Side-chain substitutions in a minibinder against an ArsR family regulator

The target is an ArsR family transcriptional regulator from Nitrososphaerota, or one domain of it: MIITTQALKKAILAALADEDMTKILNAVMVISKSVNSIMREQNIPYTTAYRKIKWLLKQGLLVVDRIEITPDGKKSSLVHATLQSIAVKYEQDGMIIVEAEENLNALKKVMKKFLSME

The starting binder has 66 residues: DKEYLKAIAEMSPVELFHEAQQIVNKRVPDKEGLSSEDERVNDLIEMQENMEKVFRELDRIKIALQ

Predicted structure:
């Protein structure tokens, strides 16, 4: 689908330009992961990973998929990417087109009660 | 505002999700000075809960306009 919301389009382009954010998105395109798992797997300092994951959540590029209780009784939030593919086209007239495929499984919890599928 | 409502009606799921999060961002200030992992995890959970409430409101509006 073509992204027509300009603020979202700009957020997608900004995320793709950031090396840490692309690593974070790639890490959670298929399976949900905690901030700690992403930090360790992508070798990103915890404070940086938290800040960038929070920014991605605030843009709607991540979603909290579920909450798990670790064996020590603490909460862990698992995040997932809301898009599964992104294509950027630079057109002859200088127009930038962002095409993306939604990850409906990642959005499923938020959408189940109120989904309209026409 | 008719133009805003028309935009909501035409949004895809991810665009509606983004819009819901933008509304939360305007209404709820960012927490500062979080020092523990538990506080940061709870912050992310709270952000998601706030977004889900707003998303449900926008989704109801979108359905009503169709």
């Amino acid at each position: 689908m073509i992204i027509t919301t300009q603020a979202l389009k700009k957020a997608i382009l900004a995320a793709l330009a950031d090396e840490d954010m692309t690593k974070i998105l790639n890490a959670v395109m298929v399976i949900s992961k905690s901030v700690n798992s992403i930090m360790r797997e992508q070798n990103i300092p915890y404070t940086t990973a938290y800040r960038k994951i929070k920014w991605l959540l605030k843009q709607g590029l991540l979603v909290v998929d579920r909450i798990e209780i670790t064996p020590d009784g603490k909460k862990s939030s698992l995040v997932h990417a809301t898009l599964q593919s992104i294509a950027v086209k630079y057109e002859q007239d200088g127009m930038i087109i962002v095409e993306a495929e939604e990850n409906l499984n990642a959005l499923k919890k938020v959408m189940k009660k109120f989904l309209s599928m026409e | 505002d008719k133009e805003y409502l028309k935009a909501i009606a035409e949004m895809s799921p991810v665009e509606l999700f983004h819009e819901a999060q933008q509304i939360v961002n305007k209404r709820v200030p960012d927490k500062e000075g979080l020092s523990s992992e538990d506080e940061r995890v709870n912050d992310l959970i709270e952000m998601q809960e706030n977004m889900e409430k707003v998303f449900r409101e926008l989704d109801r509006i979108k359905i009503a306009l169709q």

The site combines target helices, strands and loops. The binder's second helix runs from target E102 and the target's N-terminus toward K58. Its third helix crosses target Y50, K54 and the strand around K75, then reaches target M111 and F114. All structures here, and all verdicts on whether binding rises, falls or holds, are computed rather than measured. Each mutant is built on, and compared with, the best design so far, called the parent sequence.

1. What does V41W do in the binder's third helix? It reduces predicted binding. Valine rests against target K75 and S76, whereas tryptophan only grazes S77, and nearby binder residues E37 and D38 lose contacts with target N36 and K74. The indole is probably too bulky for this spot beside the strand, and valine stays.

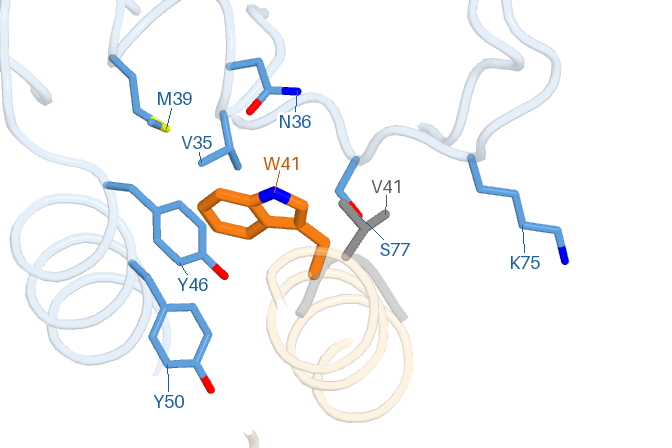
V41W is shown with the old side chain in gray, the new one in orange, and target residues including Y50, K75 and S77 in blue. These views use one predicted model apiece and draw its polar contacts as dashes; the text goes by what most predictions agree on, which may be fewer bonds.

2. How does S12Y fare, in the loop before the second helix? It scores about level with the parent sequence and is not kept. Tyrosine touches target M1 as serine does, and although binder V14 now meets M1 too, the ring finds no new partner.

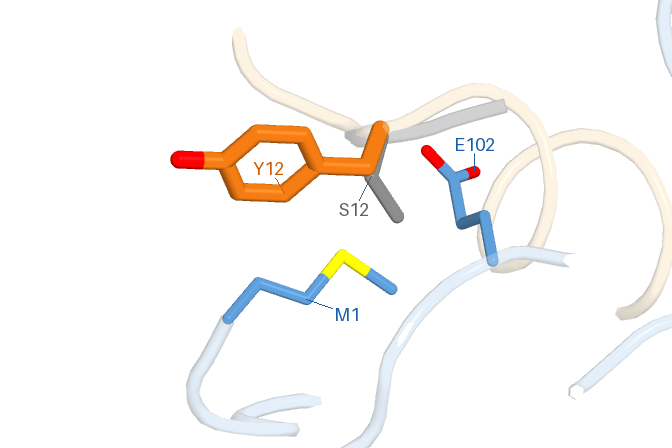
S12Y is shown with target M1 and E102.

3. What if that loop and the start of the helix change together, as S12H/P13H? Predicted binding is essentially unchanged, so neither is retained. Binder H12 still meets target M1. Where proline leans on target E102, H13 hydrogen-bonds to it through the backbone and also reaches target L104, L107 and M111. A wider set of contacts need not make a better design.

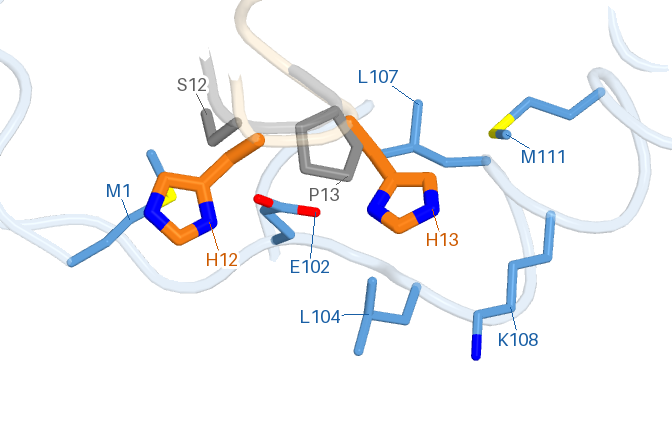
S12H and P13H appear with target M1, E102, L104, L107 and M111.

4. Does removing charges from the third helix with E37Q/R56L matter? Hardly: the mutant scores alongside the parent sequence, which stands. Glutamine preserves the glutamate's hydrogen bond to target N36 and its contact with Y46, while leucine lies against target F114 as arginine does. Neither contact seems to need a charge.

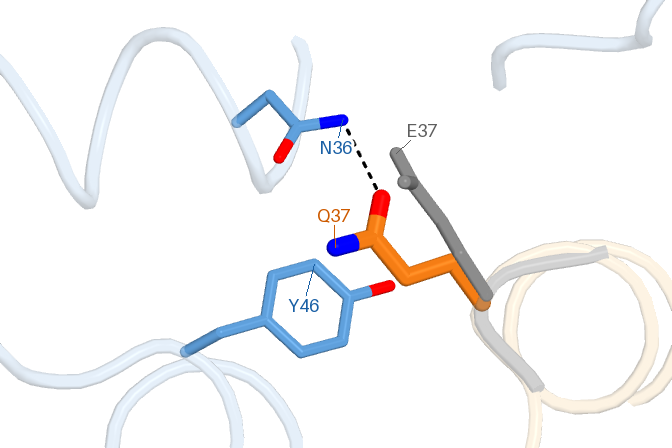
E37Q is shown beside target N36 and Y46.

5. What comes of Q21Y in the second helix? Predicted binding holds roughly steady, and glutamine remains. Both side chains lie against target L57 and K58. Hydrogen bonds from binder E15 to target T4 and from binder N25 to the target K58 backbone disappear, with no evident net cost.

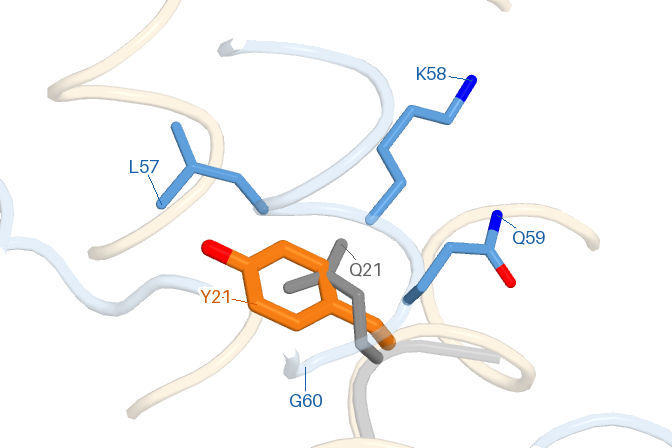
Q21Y appears with target L57, K58, Q59 and G60.

6. How does the third helix take an added negative charge, N42E? The mutant scores about the same and is set aside. Asparagine only brushes target K75, while glutamate forms a salt bridge with it. The attraction may merely repay the cost of drawing both charges away from water.

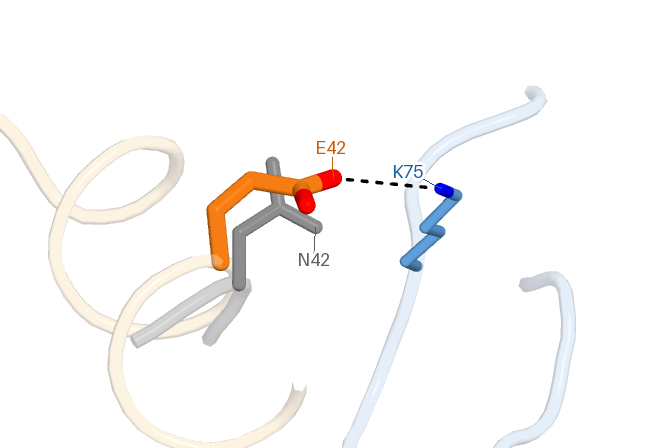
N42E is shown with target K75.

7. What about D59L/I63K, near the binder's C-terminus? Predicted binding is much as before, and the parent sequence stays. Leucine turns the aspartate's glancing contact with target L115 into proper packing, while binder position 63 has no lasting partner either way. Elsewhere, binder E15 loses its hydrogen bonds to target T4 and T5, so gains and losses may cancel.

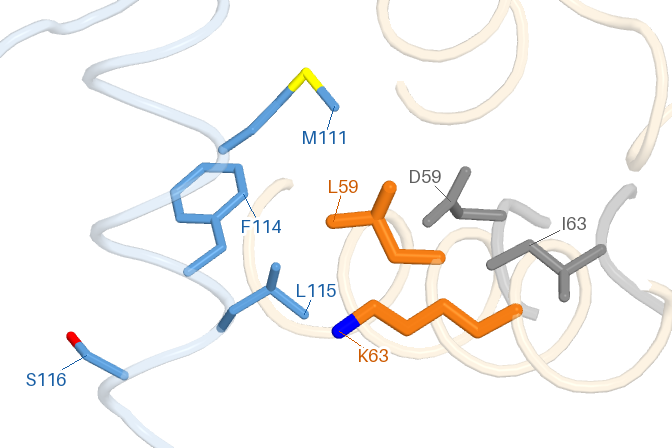
D59L and I63K appear with target M111, F114, L115 and S116.

8. What happens when H18M/Q48V makes a polar position in each contacting helix nonpolar? The mutant roughly ties with the parent sequence and is not adopted. Methionine keeps the histidine's contact with target L8 but gives up A7 and the hydrogen bond to the Q59 backbone. Valine still touches target V64 but cannot bond to its backbone as glutamine does. New packing, such as binder M47 against target L57, may compensate.

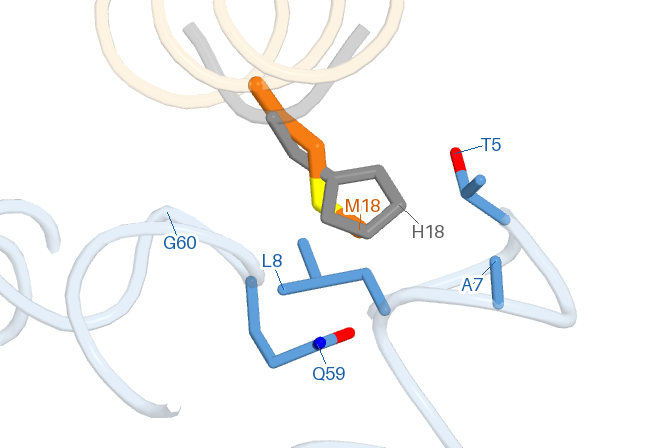
H18M is shown with target T5, A7, L8, Q59 and G60.

9. Where does D43L/F55K, in the third helix, land? It scores below the parent sequence and is dropped. Binder L43 touches target V35 and Y50 but forfeits the aspartate's hydrogen bond to Y50 and salt bridge with K54. At binder position 55, a ring against target M111 becomes a lysine against V110, and the binder shifts on the target. Either the lost polar pairing or a charge on a hydrophobic surface could be responsible.

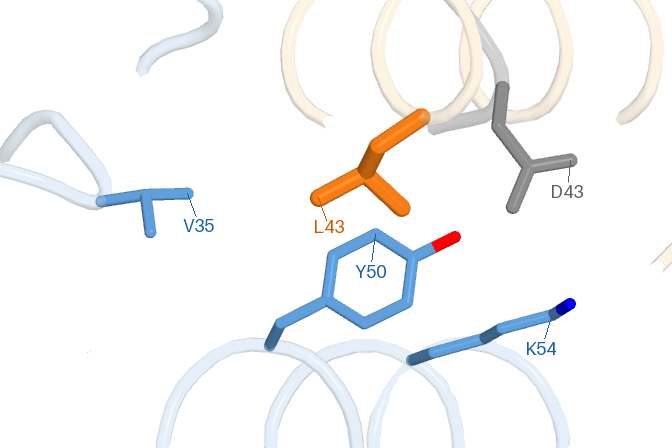
D43L appears with target V35, Y50 and K54.

10. And D59I/I63M, toward the end of that helix? Predicted binding is effectively unchanged, and neither substitution goes forward. Like leucine earlier, I59 settles against target L115, which aspartate hardly reaches. Binder M63 has no more of a steady target contact than the isoleucine it replaces.

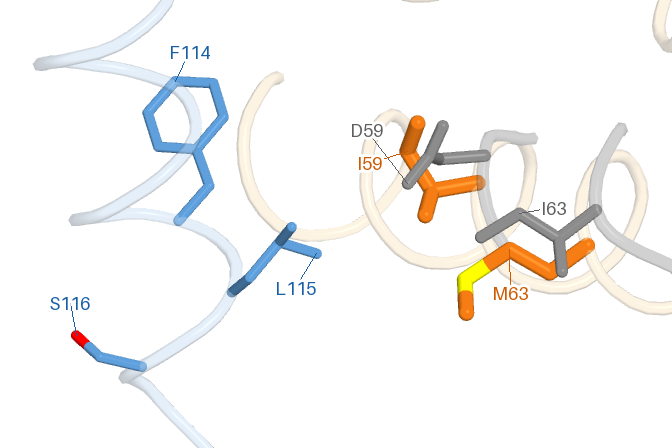
D59I and I63M are shown with target F114, L115 and S116.

11. What is the effect of F17I in the second helix? Predicted binding is improved, and this mutant becomes the parent sequence. Phenylalanine touches target G60, V63, T82, L107 and V110, while isoleucine keeps only V63, so packing contacts alone do not explain the result. Binder Q21, however, gains a hydrogen bond to the target L57 backbone. Perhaps the smaller hydrophobic side chain lets the helix sit more comfortably.

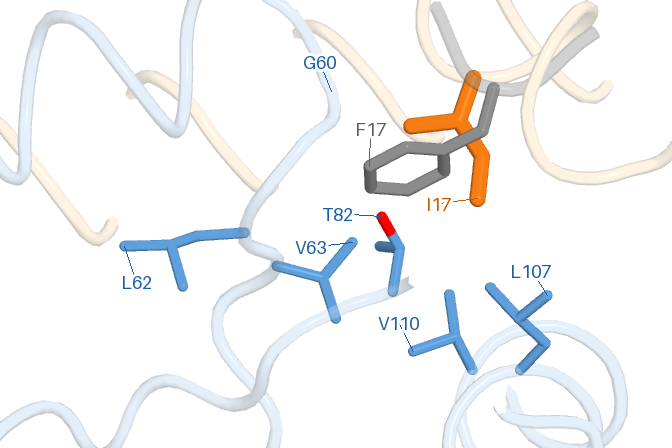
F17I appears among target G60, V63, T82, L107 and V110.

12. How does H18F/R60N compare? It scores about even, so the parent sequence is retained. In the second helix, phenylalanine lies against target T5, A7, L8 and Q59, apparently making up for the histidine's hydrogen bond to the Q59 backbone. In the third, R60N removes only a faint contact with target E118.

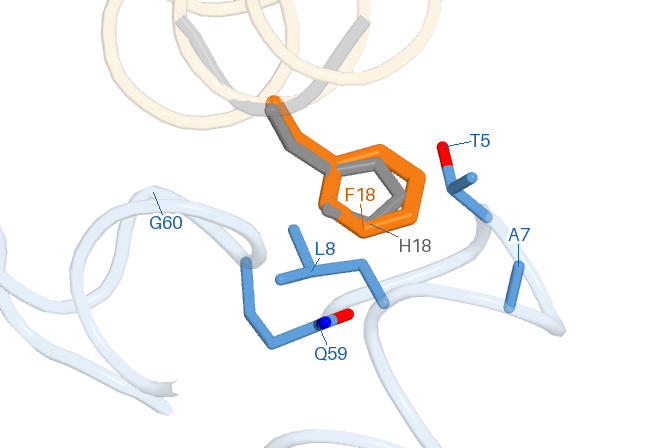
H18F is shown with target T5, A7, L8 and Q59.

13. Does S12T make a difference in the loop? Predicted binding stays about where it is, and serine is kept. In this parent sequence, serine touches target M1 and hydrogen-bonds to E102. Threonine, which also carries a hydroxyl, does both.

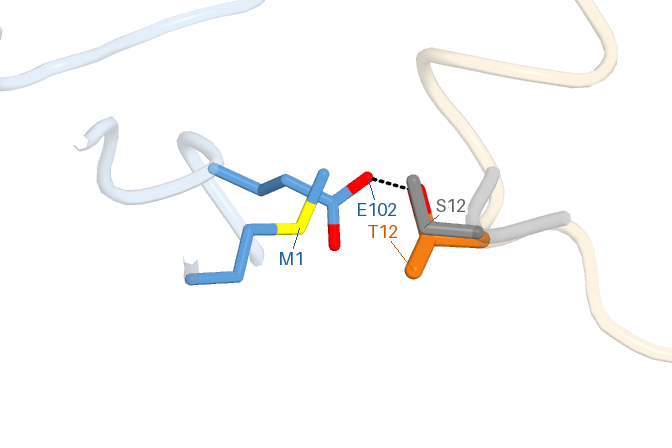
S12T appears with target M1 and E102.

14. What follows from P13T/D59L, one substitution in each contacting helix? The mutant scores above the parent sequence and replaces it. Proline touches target E102 and M111, whereas threonine makes a backbone hydrogen bond to E102 and meets L107. Aspartate touches target F114, whereas leucine covers both M111 and F114. A freed backbone NH and a better hydrophobic match are both plausible causes, but neither substitution is tested alone. D59L and P13H each belong to earlier neutral mutants, so the accompanying substitutions, including F17I, may matter.

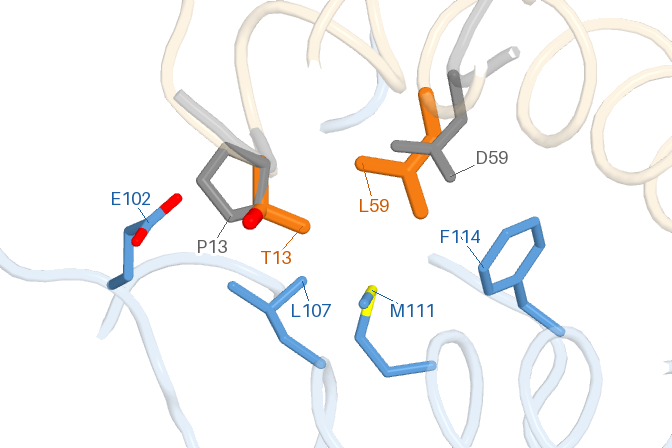
P13T and D59L are shown with target E102, L107, M111 and F114.

15. What does reversing a charge with R60E do, late in the third helix? It leaves predicted binding about the same, and arginine stays. Both side chains rest against target F114, presumably through their methylene groups, which would make the sign of the charge unimportant.

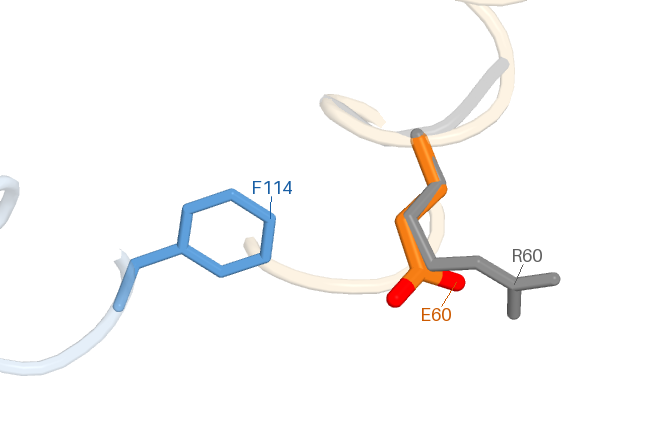
R60E appears beside target F114.

16. How about R56I, one helical turn earlier? This mutant scores on a par with the parent sequence and is not taken up. Isoleucine contacts target F114 and M117 just as arginine does. As with leucine here, a nonpolar surface seems sufficient.

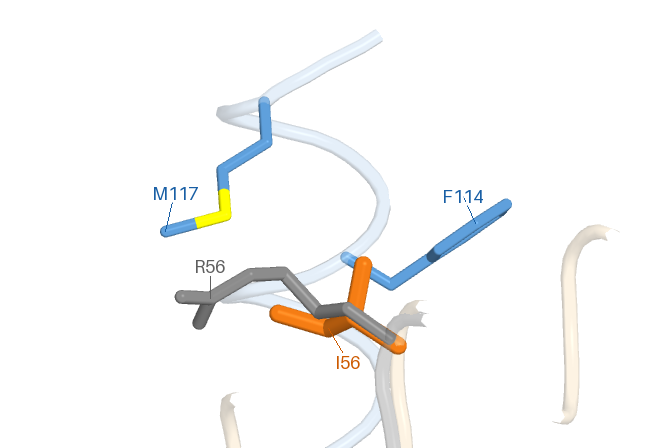
R56I is shown with target F114 and M117.

The best design overall carries P13T/F17I/D59L and scores far above the starting binder: DKEYLKAIAEMSTVELIHEAQQIVNKRVPDKEGLSSEDERVNDLIEMQENMEKVFRELLRIKIALQ

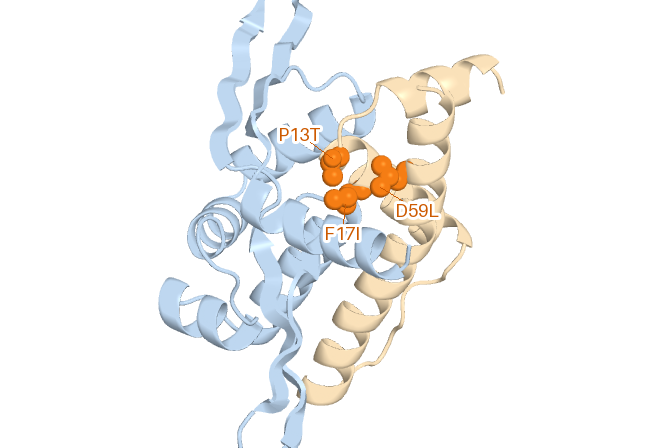
The final complex is shown with the target in pale blue, the binder in pale orange, and the side chains from P13T/F17I/D59L as orange spheres.

For this target, the predictions favor a compact hydrophobic side chain at binder position 17, isoleucine over phenylalanine, against target V63. With that in place, they favor binder T13 and L59 as a pair, the first bonding through its backbone to target E102 and the second covering target M111 and F114. The modelled interface also rests on a small V41 against the target strand, an acidic D43 facing target Y50 and K54, and an aromatic F55 on target V110 and M111. Binder V14, L44, I45 and M47 add nonpolar contacts and E15 adds hydrogen bonds, though alternatives there are untested.

Binder positions 12, 18, 21, 37, 42, 48, 56, 60 and 63 tolerate the substitutions tried, with no predicted gain in those mutants. The predictions argue against tryptophan's bulk at position 41, and against making position 43 nonpolar while putting a charge at 55. Overall, they appear to favor a good local fit over a longer list of contacts.